Side-chain swaps in a minibinder for ribosomal protein bS6

The target is small ribosomal subunit protein bS6 from Chlamydia pneumoniae: MGKKENQLYEGAYVFSVTLSEEARRKALDKVISGITNYGGEIHKIHDQGRKKLAYTIRGAREGYYYFIYFSVSPGAITELWKEYHLNEDLLRFMTLRADSVKEVLEFASLPE

The starting design is a minibinder of 90 residues: GEVRIRFRLADGSVQTFNLSEDEFKQLLADDNFDFALDYAARRAAAKSKGENGKVEAELIFDDRSLKAVGDTPLEAAEKIREELPDFLRQ

The two are predicted to dock like this:
Amino acid sequence: MGKKENQLYEGAYVFSVTLSEEARRKALDKVISGITNYGGEIHKIHDQGRKKLAYTIRGAREGYYYFIYFSVSPGAITELWKEYHLNEDLLRFMTLRADSVKEVLEFASLPE
Amino acid sequence: GEVRIRFRLADGSVQTFNLSEDEFKQLLADDNFDFALDYAARRAAAKSKGENGKVEAELIFDDRSLKAVGDTPLEAAEKIREELPDFLRQ
């Protein structure tokens, strides 16, 4: 059984600024639970705070950005996309393959 | 196959972001590739702060690539985004 076939990913998740702090924490927990329900492991969560969006999304000009390093079976990525696609708290999400967990992550703010 | 978003910064260093072909197709289907490109550019821009010179952005496929040059990773990425629809039609 190929239990060691998990791959490392980095995910970006942007939540609506209209969420209360409590609702945002619950929304983040839901994203995390999605990963762990497929046997994945969370390695690092980078809270980048409230930042401008490059493009307005459903009227929003800003969002709360989180970046998560996690490992999971590649087959789970498609299933996570299906689940997150239905999540109305997420303005945007995406997943990329990662070579290493970044303990420090810099992400440029857009000019004012 | 594989898809890469690559930035060659003014100091010669390289930032690369990898996608499987399936992940790339999913981003396009969700009209979300602009988000992935912005993410990569802002990660690259954080590394190139205060540098002089040109930045090359490249979107690399198995058999093709799309290149653009700008004064910053964000500018180079914007040019990629603008050219991408025509590039994909070919």

The site centres on a face of the target's sheet that presents Ala12, Val14, Met94 and Leu96. Around these nonpolar residues lie the charges of Glu10, Arg92 and Arg97, a helix bearing Trp81, and loops bearing Tyr55 and Phe107. The binder lays its second helix across the sheet, while its second strand pairs with the backbone of target Arg97.

None of these binders has been made or assayed; their structures and binding outcomes are all predictions. Each candidate makes one swap in the parent, meaning the best binder so far.

1. R42N replaces an arginine in the binder's second helix that hydrogen-bonds to the target backbone at Lys52 and Ala108 and lies against Phe107 and Leu110. Predicted binding is about the same, and the parent stays. The asparagine gives up Lys52 and Leu110 but bonds to the backbone of target Ala54 and Tyr55, so one set of loop contacts probably offsets another.

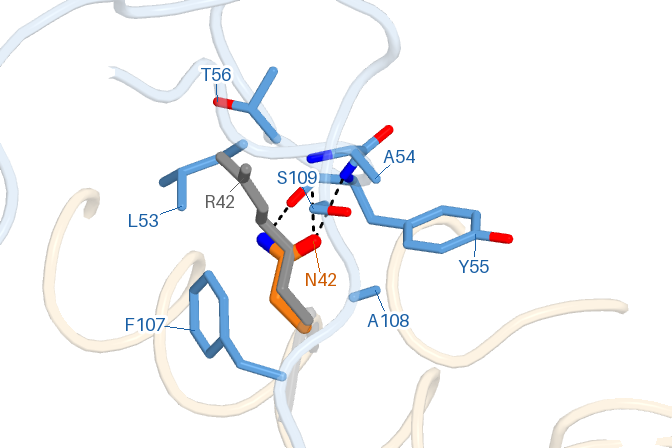
R42N, with the old side chain in gray, the new one in orange, and target residues including Ala54, Tyr55 and Phe107 in blue. Here and below, any dashes link polar atoms that lie close in one sampled model; only those that persist from model to model count as bonds in the text.

2. D34I puts isoleucine near the start of the same helix, where an aspartate rests on target Tyr55. A slight predicted loss follows, and the swap is dropped. Residue 34 still touches Tyr55 and adds a backbone hydrogen bond to it, but binder Arg81 loses its hold on that tyrosine. The exchange may be a little unfavorable.

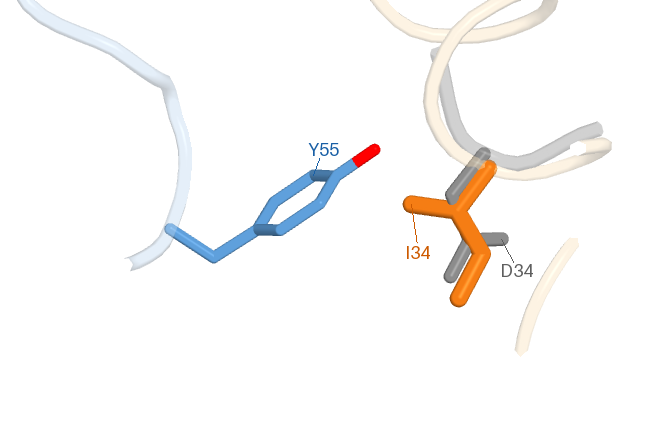
D34I beside target Tyr55.

3. D38M exchanges a second-helix aspartate, in contact with target Ala54, for methionine. The modelled interaction is essentially unchanged, so the aspartate remains. Methionine reaches Tyr55 as well as Ala54, but the added contact may be too modest to repay ordering a flexible side chain.

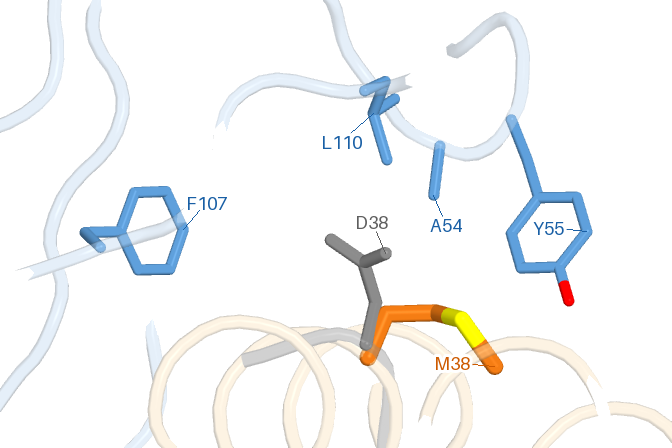
D38M with target Ala54, Tyr55, Phe107 and Leu110.

4. L74F enlarges a residue of the binder's third helix that meets target Leu110. By the model, this candidate is about as likely to bind as the parent, which is retained. The ring extends to target Pro111, while binder Phe17 loses contact with target Leu96. Extra bulk at this edge seems to bring no net benefit.

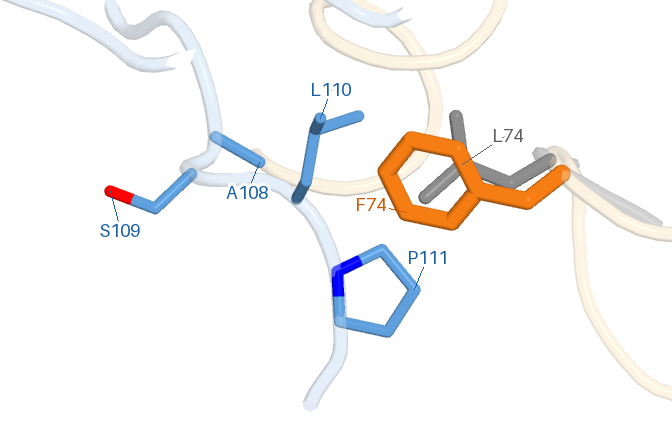
L74F near target Leu110 and Pro111.

5. Q26I alters the binder's first helix, where glutamine lies against target Trp81. The modelled interaction gets stronger, and this candidate becomes the parent. Isoleucine touches both Thr78 and Trp81, and nearby binder Glu23 and Leu27 pick up target Tyr9 and Met94, respectively. A nonpolar side chain probably suits the indole surface better than an amide and helps seat the helix.

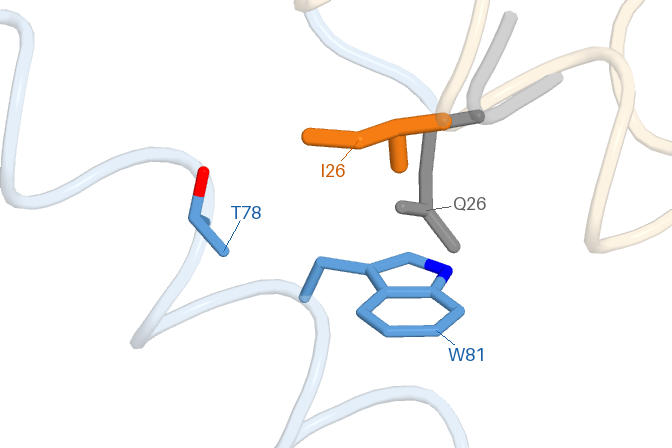
Q26I with target Thr78 and Trp81.

6. N18R changes the binder strand residue whose backbone pairs with target Arg97. Predicted binding is stronger, and the swap is carried forward. Arginine preserves the pairing, lies along Arg97 and forms a salt bridge with target Asp99. Reaching that carboxylate plausibly outweighs the cost of neighboring another positive charge.

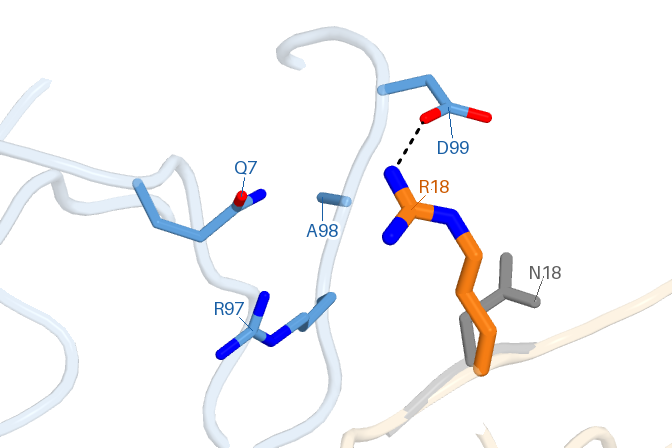
N18R with target Gln7, Arg97, Ala98 and Asp99.

7. A46Y places a large ring in the second helix, where alanine touches target Glu106 and Phe107. There is no appreciable predicted gain or loss, and alanine stays. Tyrosine adds target Ala108, but contacts elsewhere lapse, including that of binder Leu74 with target Leu110. The changes may cancel.

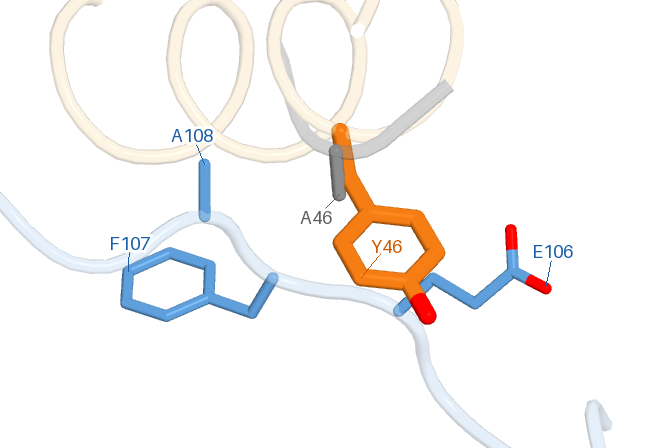
A46Y with target Glu106, Phe107 and Ala108.

8. F35L shrinks a second-helix residue lodged among target Ala12, Val14, Tyr65, Arg92, Phe93 and Met94. Predicted binding is weaker, so the parent keeps phenylalanine. Leucine retains all those neighbors except Tyr65, and binder Arg18 loses its backbone pairing and salt bridge. The smaller side chain probably fills the pocket less well, letting the binder shift.

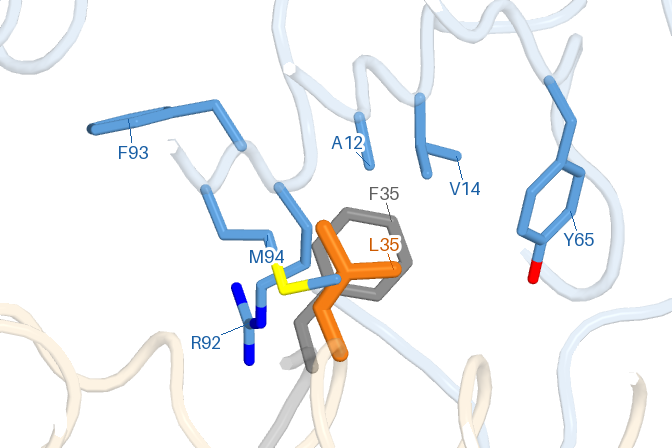
F35L among target Ala12, Val14, Tyr65, Arg92, Phe93 and Met94.

9. F35W substitutes a larger ring system for the same phenylalanine in that pocket. The result is a large predicted loss, and the candidate is set aside. Tryptophan reaches Tyr65 but not Phe93, and binder Glu23 parts from target Tyr9. Taken with the leucine result, this suggests a pocket that selects for shape as well as hydrophobicity.

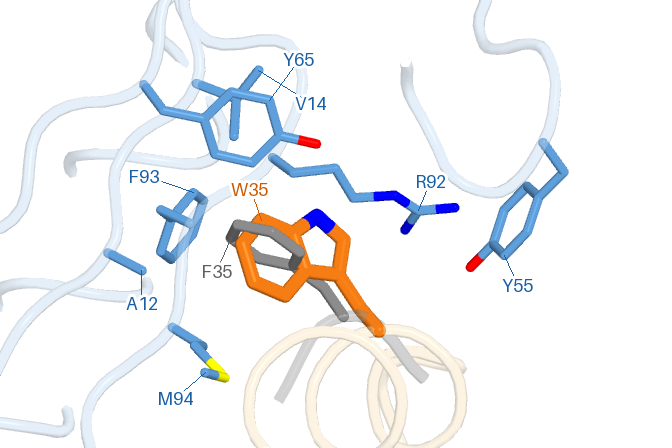
F35W among target residues including Val14, Tyr65, Phe93 and Met94.

10. D30I removes a first-helix aspartate that touches and hydrogen-bonds to target His85. Predicted binding holds level, leaving the parent in place. Isoleucine lies against target His85 and Phe93, apparently trading a polar bond for nonpolar contact of similar worth.

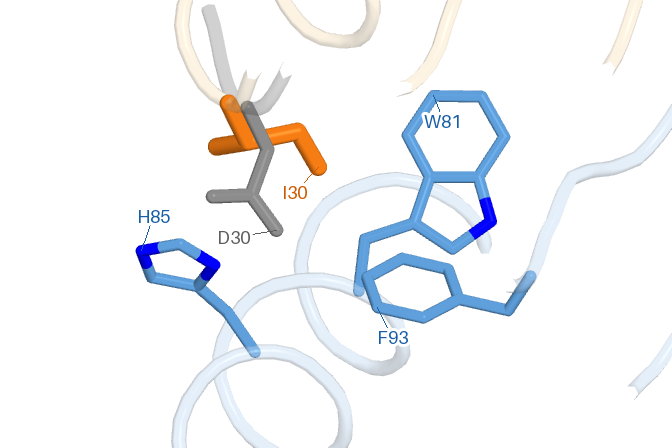
D30I with target Trp81, His85 and Phe93.

11. D34P replaces an aspartate that, in the current parent, forms a salt bridge with target Arg92. The candidate is more likely to bind, by the model, and takes over as parent. Proline rests on target Tyr55, while binder Asp31 assumes the salt bridge and binder Asp30 bonds to target Trp81. Isoleucine also touches Tyr55 in candidate 2, on an earlier parent, so that contact alone is an unlikely explanation. Proline's rigid backbone, often well suited to a helix's first turn, may position the neighboring aspartates.

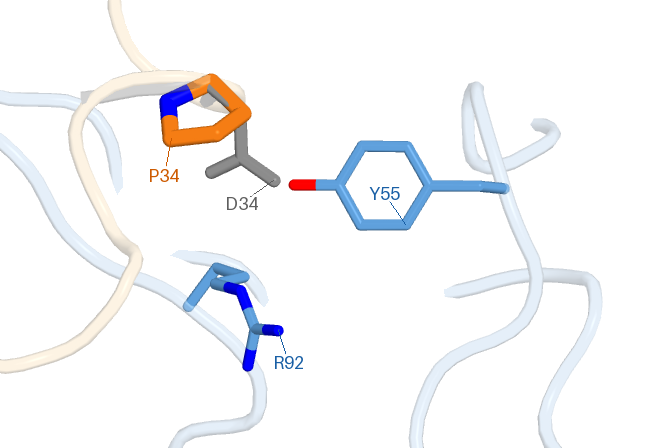
D34P with target Tyr55 and Arg92.

12. R43Y exchanges a second-helix arginine that forms a salt bridge with target Glu10, bonds to the backbone of Glu106, and touches Leu105 and Phe107. The modelled interaction gets much weaker, and arginine is kept. Tyrosine contacts only target Lys102 and Leu105. Losing both the charge pair and the backbone bond is the likely cause.

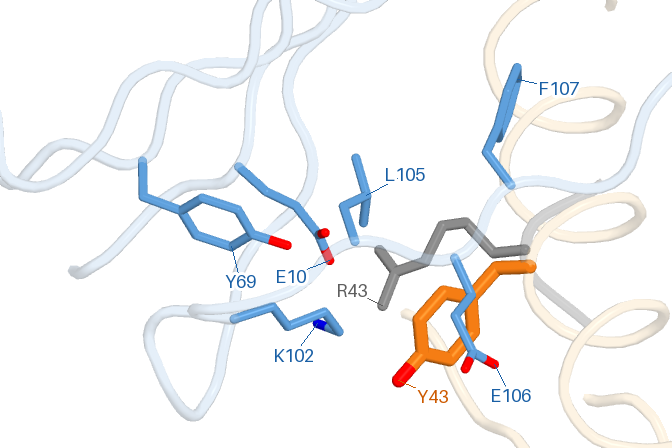
R43Y with target residues including Glu10, Lys102, Leu105 and Phe107.

13. A46Y recurs, now on the parent carrying Pro34, with the alanine still against target Glu106 and Phe107. Predicted binding hardly moves, and the swap is not adopted. Tyrosine holds Glu106 and exchanges Phe107 for Ala108. In both parents, this position seems to have room for a ring without profiting from it.

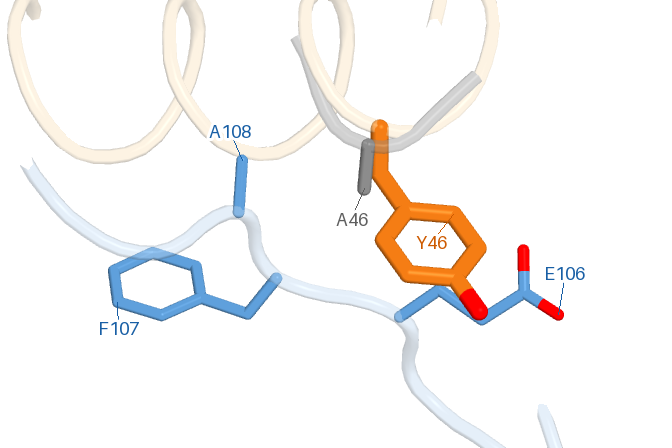
A46Y beside target Glu106, Phe107 and Ala108.

14. A36Y enlarges a second-helix alanine that sits against target Met94. By the model, the candidate is far less likely to bind, and the parent stands. Tyrosine reaches target Leu96 as well, but binder Phe17 loses that residue and binder Arg18 loses its backbone pairing with target Arg97. The ring probably wedges the binder's strand away from the target.

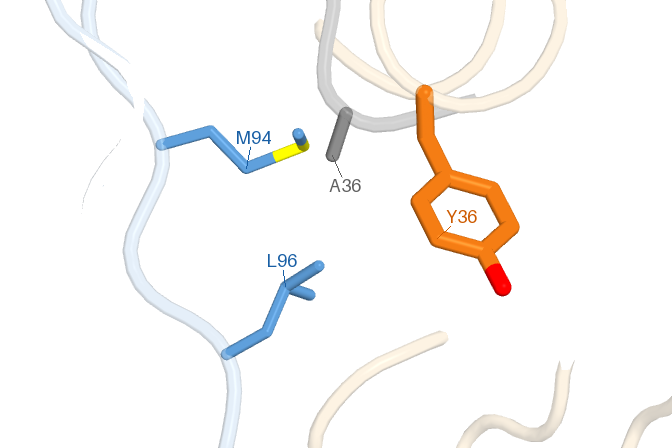
A36Y with target Met94 and Leu96.

The best design overall is candidate 11, which combines Q26I, N18R and D34P. Its predicted binding is much stronger than that of the starting design, and its interface is modelled with confidence. Its sequence is: GEVRIRFRLADGSVQTFRLSEDEFKILLADDNFPFALDYAARRAAAKSKGENGKVEAELIFDDRSLKAVGDTPLEAAEKIREELPDFLRQ

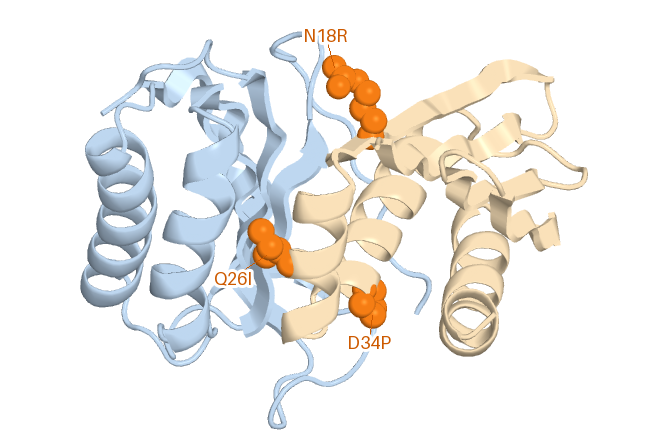
The final complex, with the target in pale blue, the binder in pale orange, and the side chains changed by Q26I, N18R and D34P as orange spheres.

The predictions favor a binder whose second helix fits the target's sheet closely. That means phenylalanine at binder position 35, a small residue at 36 against target Met94, and arginine at 43 to pair with target Glu10. Binder Tyr39 also spans this surface and bonds to Glu10, although no swap tests its contribution.

Around this core, the predictions favor a nonpolar isoleucine at 26 against target Trp81, an arginine at 18 that reaches target Asp99 while keeping the strand paired, and proline at 34 near the start of the helix. The swaps tried at binder positions 30, 38, 42, 46 and 74 make little predicted difference, even when they add contacts. The changes to avoid are resizing the side chain at 35, crowding position 36, and giving up the charged side chain at 43.